User: My target is a DUF397 domain-containing protein from Actinomycetes: MQDFTNGMPAGLITTPWVKSRLSEANGQCVELTRPREGYIAVRNSTDPEGPALLFTAAELAAFLDGAKNGEFDFFTAAPSAAN

My starting design is an 82-residue minibinder: SALSEEEQRRIRKRIIPLLREHAKGLPPEKRERFLHLVDAMQSKVESGKLGRLMFIMYMAKLRAESGSRALVRRVARVAFSQ

Structure prediction before any mutation:
């Protein structure tokens, strides 16, 4: 049984990676794959052999719910609100 | 989109230390997984390879590993509220 851990080299995950351009405004995208049922792996498309983040489907759903509720809006805001 | 130099500095100088302090309150198994993620994110920001969306994904995973919904708000308050 293969262990999937956060931070493992993404090159060790051999299932096909799908690019999601909707996740990056400037054309740099994350790529996603499902290495096994119930898990989603995420990598930076410009660093395909770098570390992967592993989410369960429930964890990814919780992230999306949090994003809909504005929990991550501060990190996505333009930096023009300087003082 | 790319992180500004100021955002990268805040991640290195404020967010990373806050996350490491947060880890001290976690049970040992969660602490180990949490710190592994923090180490990975720190390496990416120090090499200039951490993008904004990946930073958000790291924060989402760290929130999930700690079980603290408040972690993201604390990070935002410390790092960006000044």
């Amino acid at each position: 049984m293969q262990d999937f851990t956060n931070g493992m080299p993404a090159g060790l995950i051999t299932t096909p990676w799908v690019k999601s351009r909707l996740s990056e405004a400037n054309g740099q995208c994350v790529e996603l794959t499902r290495p096994r049922e119930g898990y989603i792996a995420v990598r930076n498309s410009t660093d395909p052999e770098g570390p992967a983040l592993l989410f369960t489907a429930a964890e990814l759903a919780a992230f999306l719910d949090g994003a809909k509720n504005g929990e991550f809006d501060f990190f996505t805001a333009a930096p023009s609100a300087a003082n | 989109s790319a992180l500004s130099e100021e955002e990268q500095r805040r991640i290195r100088k404020r967010i990373i230390p806050l996350l490491r302090e947060h880890a001290k309150g976690l049970p040992p198994e969660k602490r180990e997984r949490f710190l592994h993620l923090v180490d990975a994110m720190q390496s990416k920001v120090e090499s200039g390879k951490l993008g904004r969306l990946m930073f958000i994904m790291y924060m989402a995973k760290l929130r999930a590993e700690s079980g603290s919904r408040a972690l993201v708000r604390r990070v935002a308050r410390v790092a960006f509220s000044q």

How does it sit?

Expert: All structures and outcomes here are computed estimates, not measurements. The binder's third helix lies across target V30, V42, L53, F55 and F63, while its fourth meets target F72, F74 and F75. Salt bridges reach target D47, E59 and E71.

User: Each round mutates the baseline, the best binder so far. Evaluate K to L at position 61: better, worse or equivalent?

Expert: Predicted to be worse. In helix 3, K61 pairs with target E59 and hydrogen-bonds to the backbone of target L54. Leucine's side chain can do neither, which may explain why no reliable pose emerges.

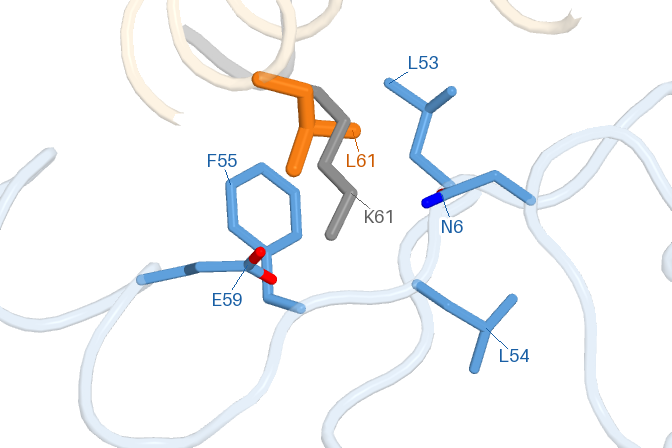
K to L at position 61, with the old side chain gray, the new orange, and target residues including L54 and E59 blue. Here and below, any dashes link polar atoms that lie close in one sampled model; some don't hold up in repeat predictions, and the text doesn't count them.

User: Say what S to Y at position 1 plus A to N at position 64 does to the interaction.

Expert: It is expected to loosen. S1 only grazes target N26, while A64 in helix 3 rests against target E59. The mutant's placement is uncertain, and neither mutation can be blamed alone.

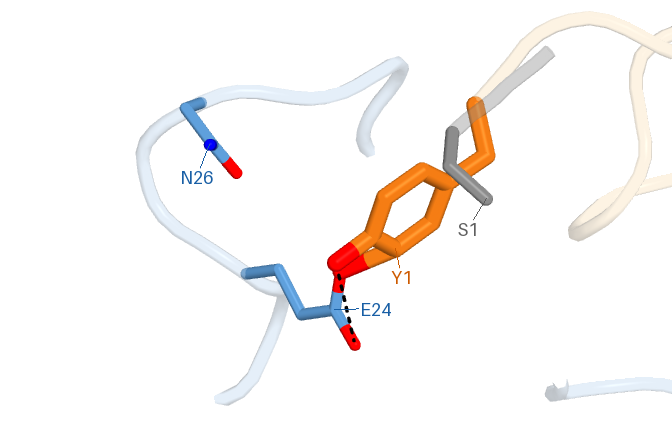
S to Y at position 1, near target E24 and N26.

User: Would ordering E to S at position 7 give me a better binder?

Expert: No, a predicted equivalent. E7 in helix 1 merely brushes target P79, so serine's lack of contact presumably costs little.

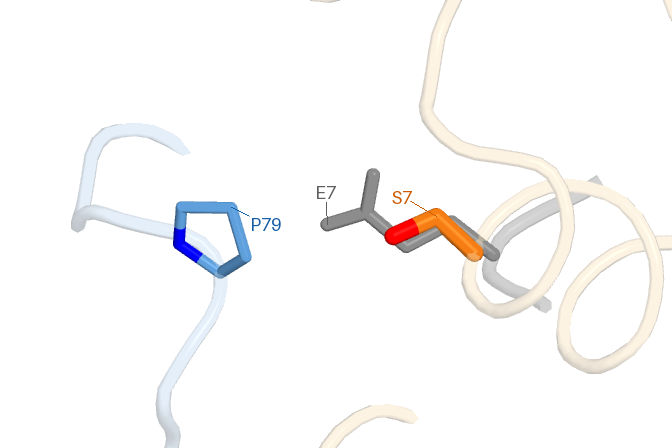
E to S at position 7, near target P79.

User: State whether A to W at position 76 is favourable for binding.

Expert: Unfavourable, as modelled. A76 in helix 4 sits against target F74 and F75. Tryptophan may be too bulky there, and the complex has no dependable arrangement.

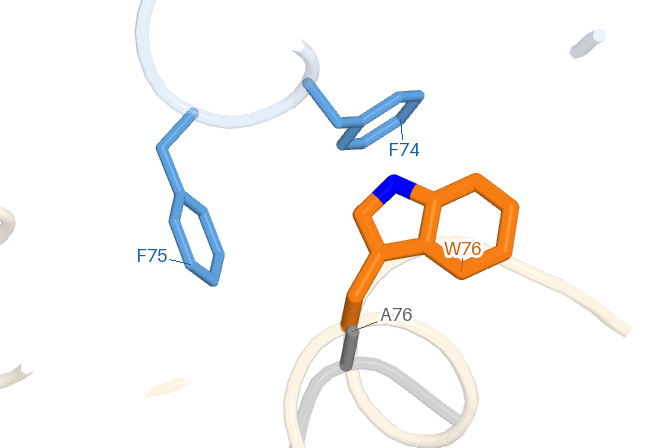
A to W at position 76, beside target F74 and F75.

User: Will V to I at position 72 plus A to L at position 76 engage the target more strongly?

Expert: No, less strongly, by prediction. V72 and A76 together cover target F72, F74 and F75. Enlarging both leaves the docking unclear, perhaps through crowding.

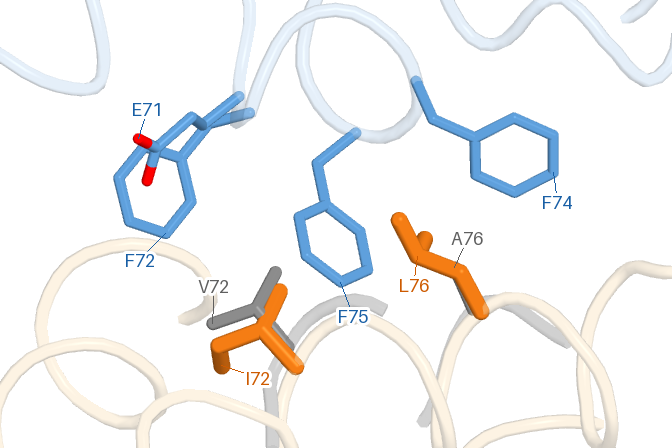
V to I at position 72 and A to L at position 76, beside target F72, F74 and F75.

User: Evaluate R to N at position 63 plus E to A at position 65.

Expert: A worse binder is predicted, with no trustworthy pose. Helix 3 gives up R63's salt bridge to target E71, possibly outweighing any relief of repulsion between E65 and target E59.

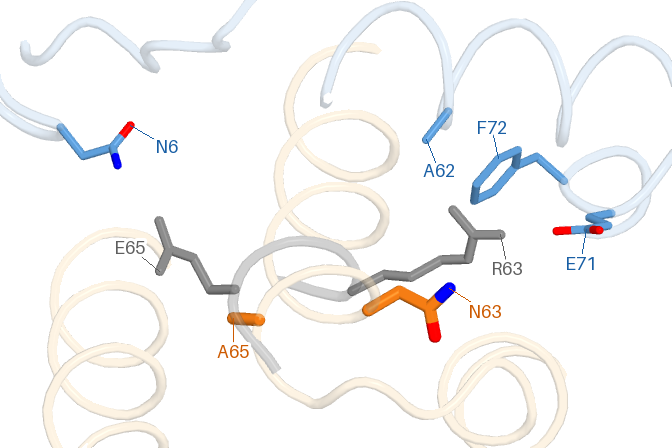
R to N at position 63 and E to A at position 65, with target A62, E71 and F72.

User: What does L to A at position 53 do to the interaction?

Expert: It tightens the modelled interaction and enters the baseline. L53 in helix 3 presses on target S23 and V30, whereas alanine skims target Q28 and V30. Trimming it may let the binder resettle: target F75 trades binder I56, V72 and V75 for E7 and I11.

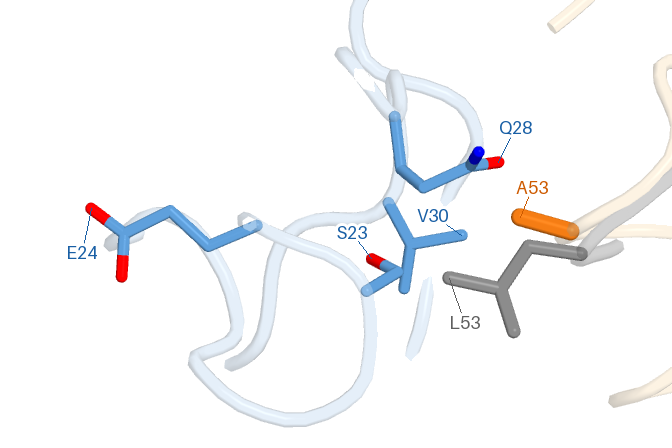
L to A at position 53, near target S23, Q28 and V30.

User: Would ordering I to V at position 56 plus A to Q at position 60 improve my binder?

Expert: No, it is predicted to be far worse. Both helix 3 residues touch target F63 and F72, and A60 also meets target F55. No convincing pose remains. Glutamine may not fit, though this round cannot separate the mutations.

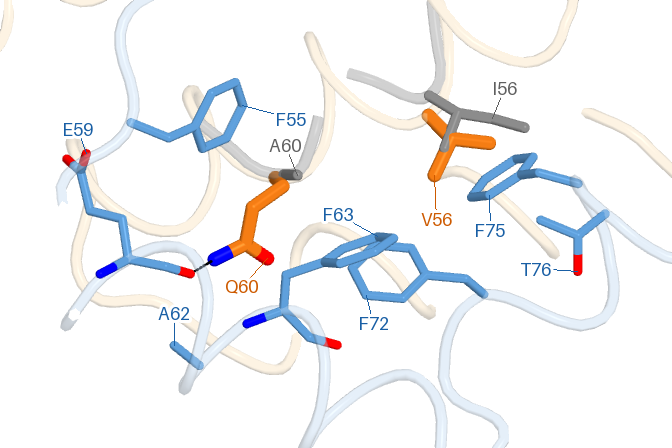
I to V at position 56 and A to Q at position 60, among target F55, F63 and F72.

User: Is M to F at position 57 favourable or unfavourable?

Expert: Unfavourable, by prediction. M57 in helix 3 contacts target V42, F55 and F63. Phenylalanine exchanges target F63 for V30, suggesting that flexible methionine fits this surface better.

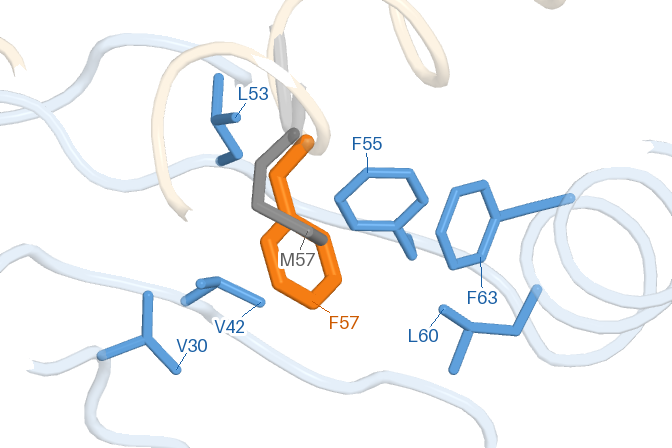
M to F at position 57, among target V30, V42, F55 and F63.

User: Will L to N at position 37 engage the target more strongly?

Expert: No, about as strongly, as computed. This helix 2 position swaps packing against target N6 for a hydrogen bond to it, apparently an even trade. The baseline stays.

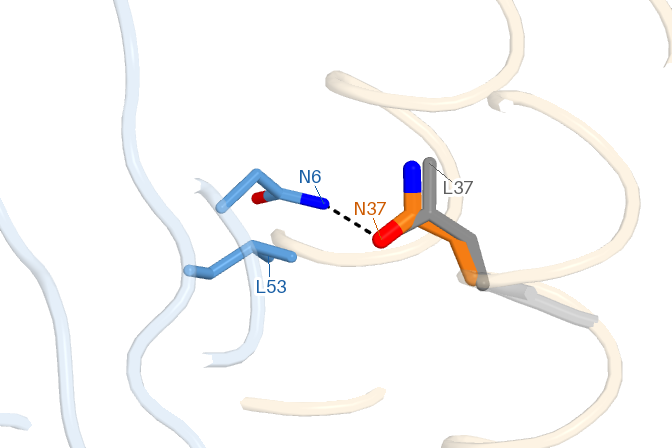
L to N at position 37, near target N6 and L53.

User: Evaluate A to S at position 76.

Expert: Equivalent in the predictions, so alanine stays. Both touch target F74, and serine is presumably small enough to fit.

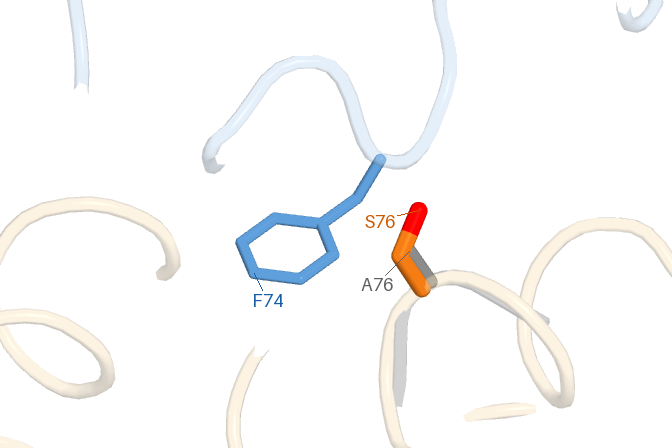
A to S at position 76, beside target F74.

User: Say what A to V at position 60 does to the interaction.

Expert: It is expected to loosen greatly. Alanine nestles among target F55, F63 and F72, and with valine the binder cannot be placed reliably. As with glutamine, lack of room is the likely reason.

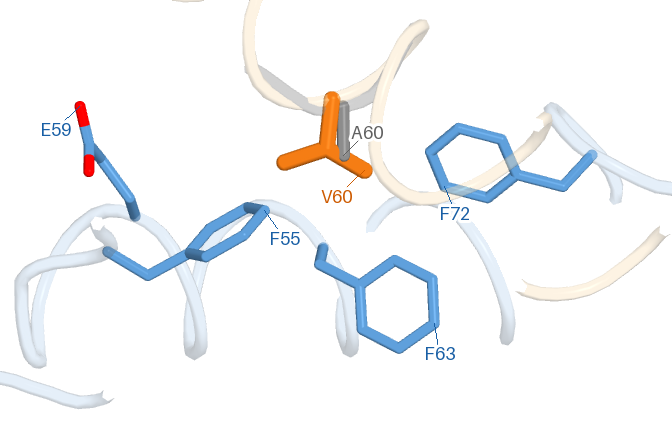
A to V at position 60, among target F55, F63 and F72.

User: Would ordering K to E at position 44 give me a better binder?

Expert: Yes, by prediction, and it becomes the baseline. This helix 2 residue loses its salt bridge to target D47 but hydrogen-bonds to target N44, while binder K49's backbone gains bonds to target N44 and T46. These may outweigh the like charges now side by side.

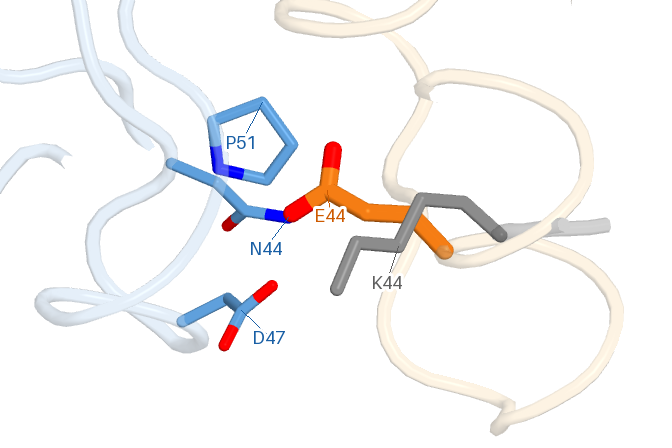
K to E at position 44, near target N44, D47 and P51.

User: State whether K to E at position 49 plus A to I at position 79 is favourable.

Expert: Computed to be unfavourable. Loop residue K49 loses its salt bridge to target D47, and in helix 4, isoleucine scarcely reaches target F75, which A79 rests against. Either could matter.

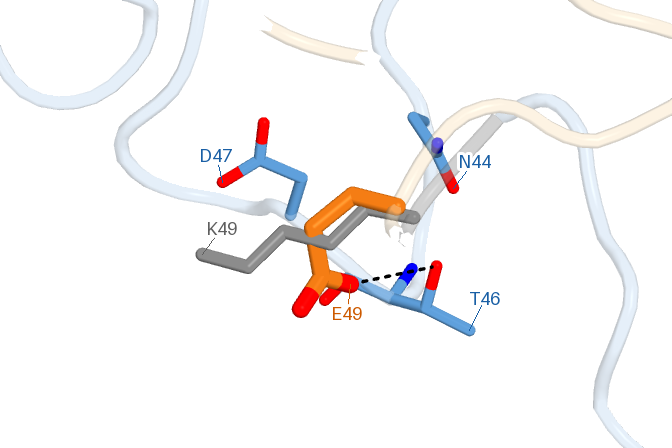
K to E at position 49, near target N44, T46 and D47.

User: Will I to A at position 56 engage the target more strongly?

Expert: Yes, more strongly as modelled, so it joins the baseline. Alanine still meets target F63 and F72, and binder R52 now reaches target T76. Less bulk may help helix 3 settle.

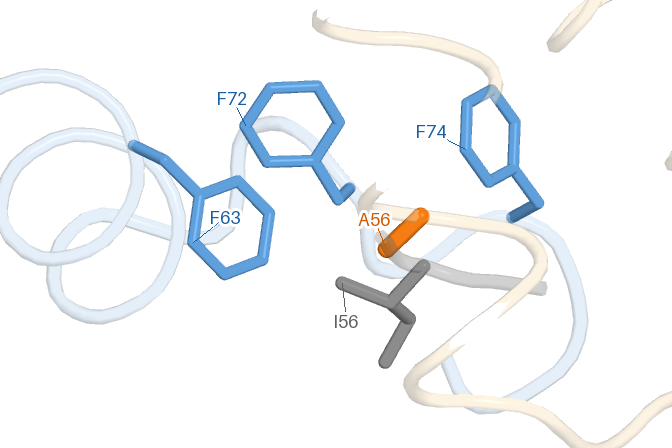
I to A at position 56, near target F63, F72 and F74.

User: Evaluate A to L at position 40 plus S to K at position 47.

Expert: A better binder is predicted, and both helix 2 mutations carry forward. A40 touches target P51, whereas leucine reaches target N6 and G7. Position 47 makes no lasting contact either way. Leucine seems the likelier contributor, but neither is tried alone.

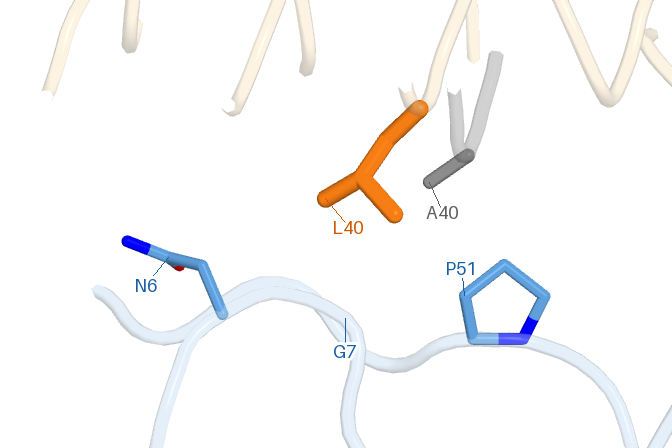
A to L at position 40, near target N6, G7 and P51.

User: What does L to E at position 3 do to the interaction?

Expert: Nothing notable: the predicted interaction holds, and the baseline stays. This loop position loses its contact with target F75, which appears dispensable.

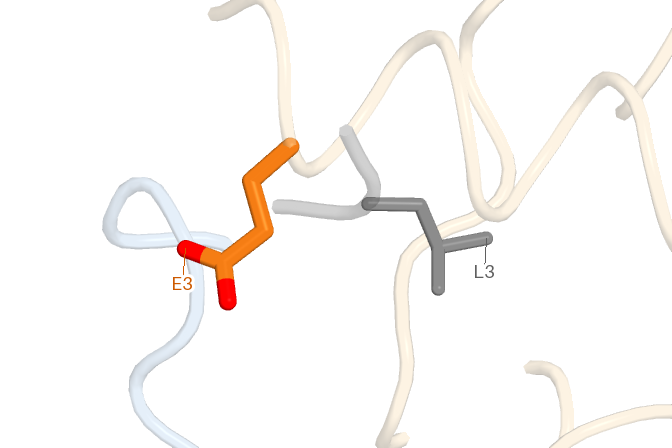
L to E at position 3, with the old binder laid onto the new pose and no target residue close enough to draw.

User: Would ordering R to V at position 73 improve my binder?

Expert: No, it is expected to be worse. R73 in helix 4 only brushes target N83, and valine has no steady partner. Target F75 shifts from binder L3, E7 and I11 to R52, M59 and V72, but the contacts give no clear cause.

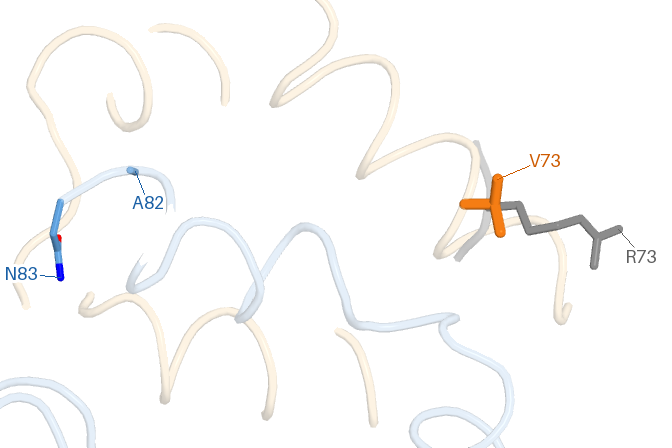
R to V at position 73, near target A82 and N83.

User: Which design is best overall?

Expert: The one carrying L40, E44, K47, A53 and A56, predicted to bind far better than the start: SALSEEEQRRIRKRIIPLLREHAKGLPPEKRERFLHLVDLMQSEVEKGKLGRAMFAMYMAKLRAESGSRALVRRVARVAFSQ

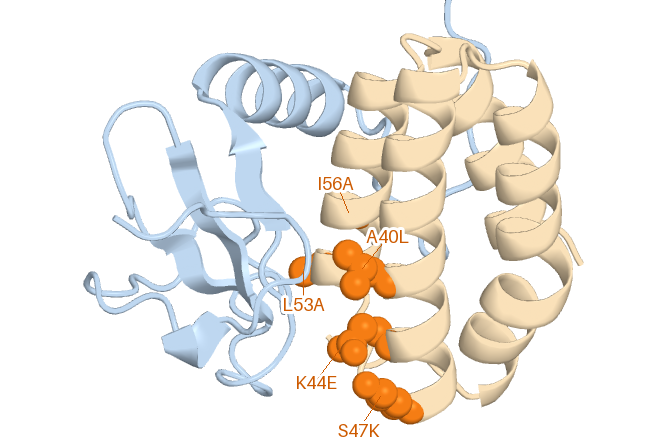
The final complex, target pale blue and binder pale orange, with side chains that differ from the start as orange spheres.

User: What does this target want from a binder?

Expert: The predictions favour a closely fitting hydrophobic helix 3, with alanine at 53, 56 and especially 60, flexible methionine at 57, and lysine at 61 facing target E59 and the backbone of target L54. Helix 4 covers target F72, F74 and F75, and seems to need a small residue at 76. At the edge, they favour glutamate at 44 and, on the evidence of paired mutations only, L40 with K47, and the salt bridges from K49 and R63 to target D47 and E71 respectively. They disfavour bulk at 60 or 76, phenylalanine at 57 and leucine at 61.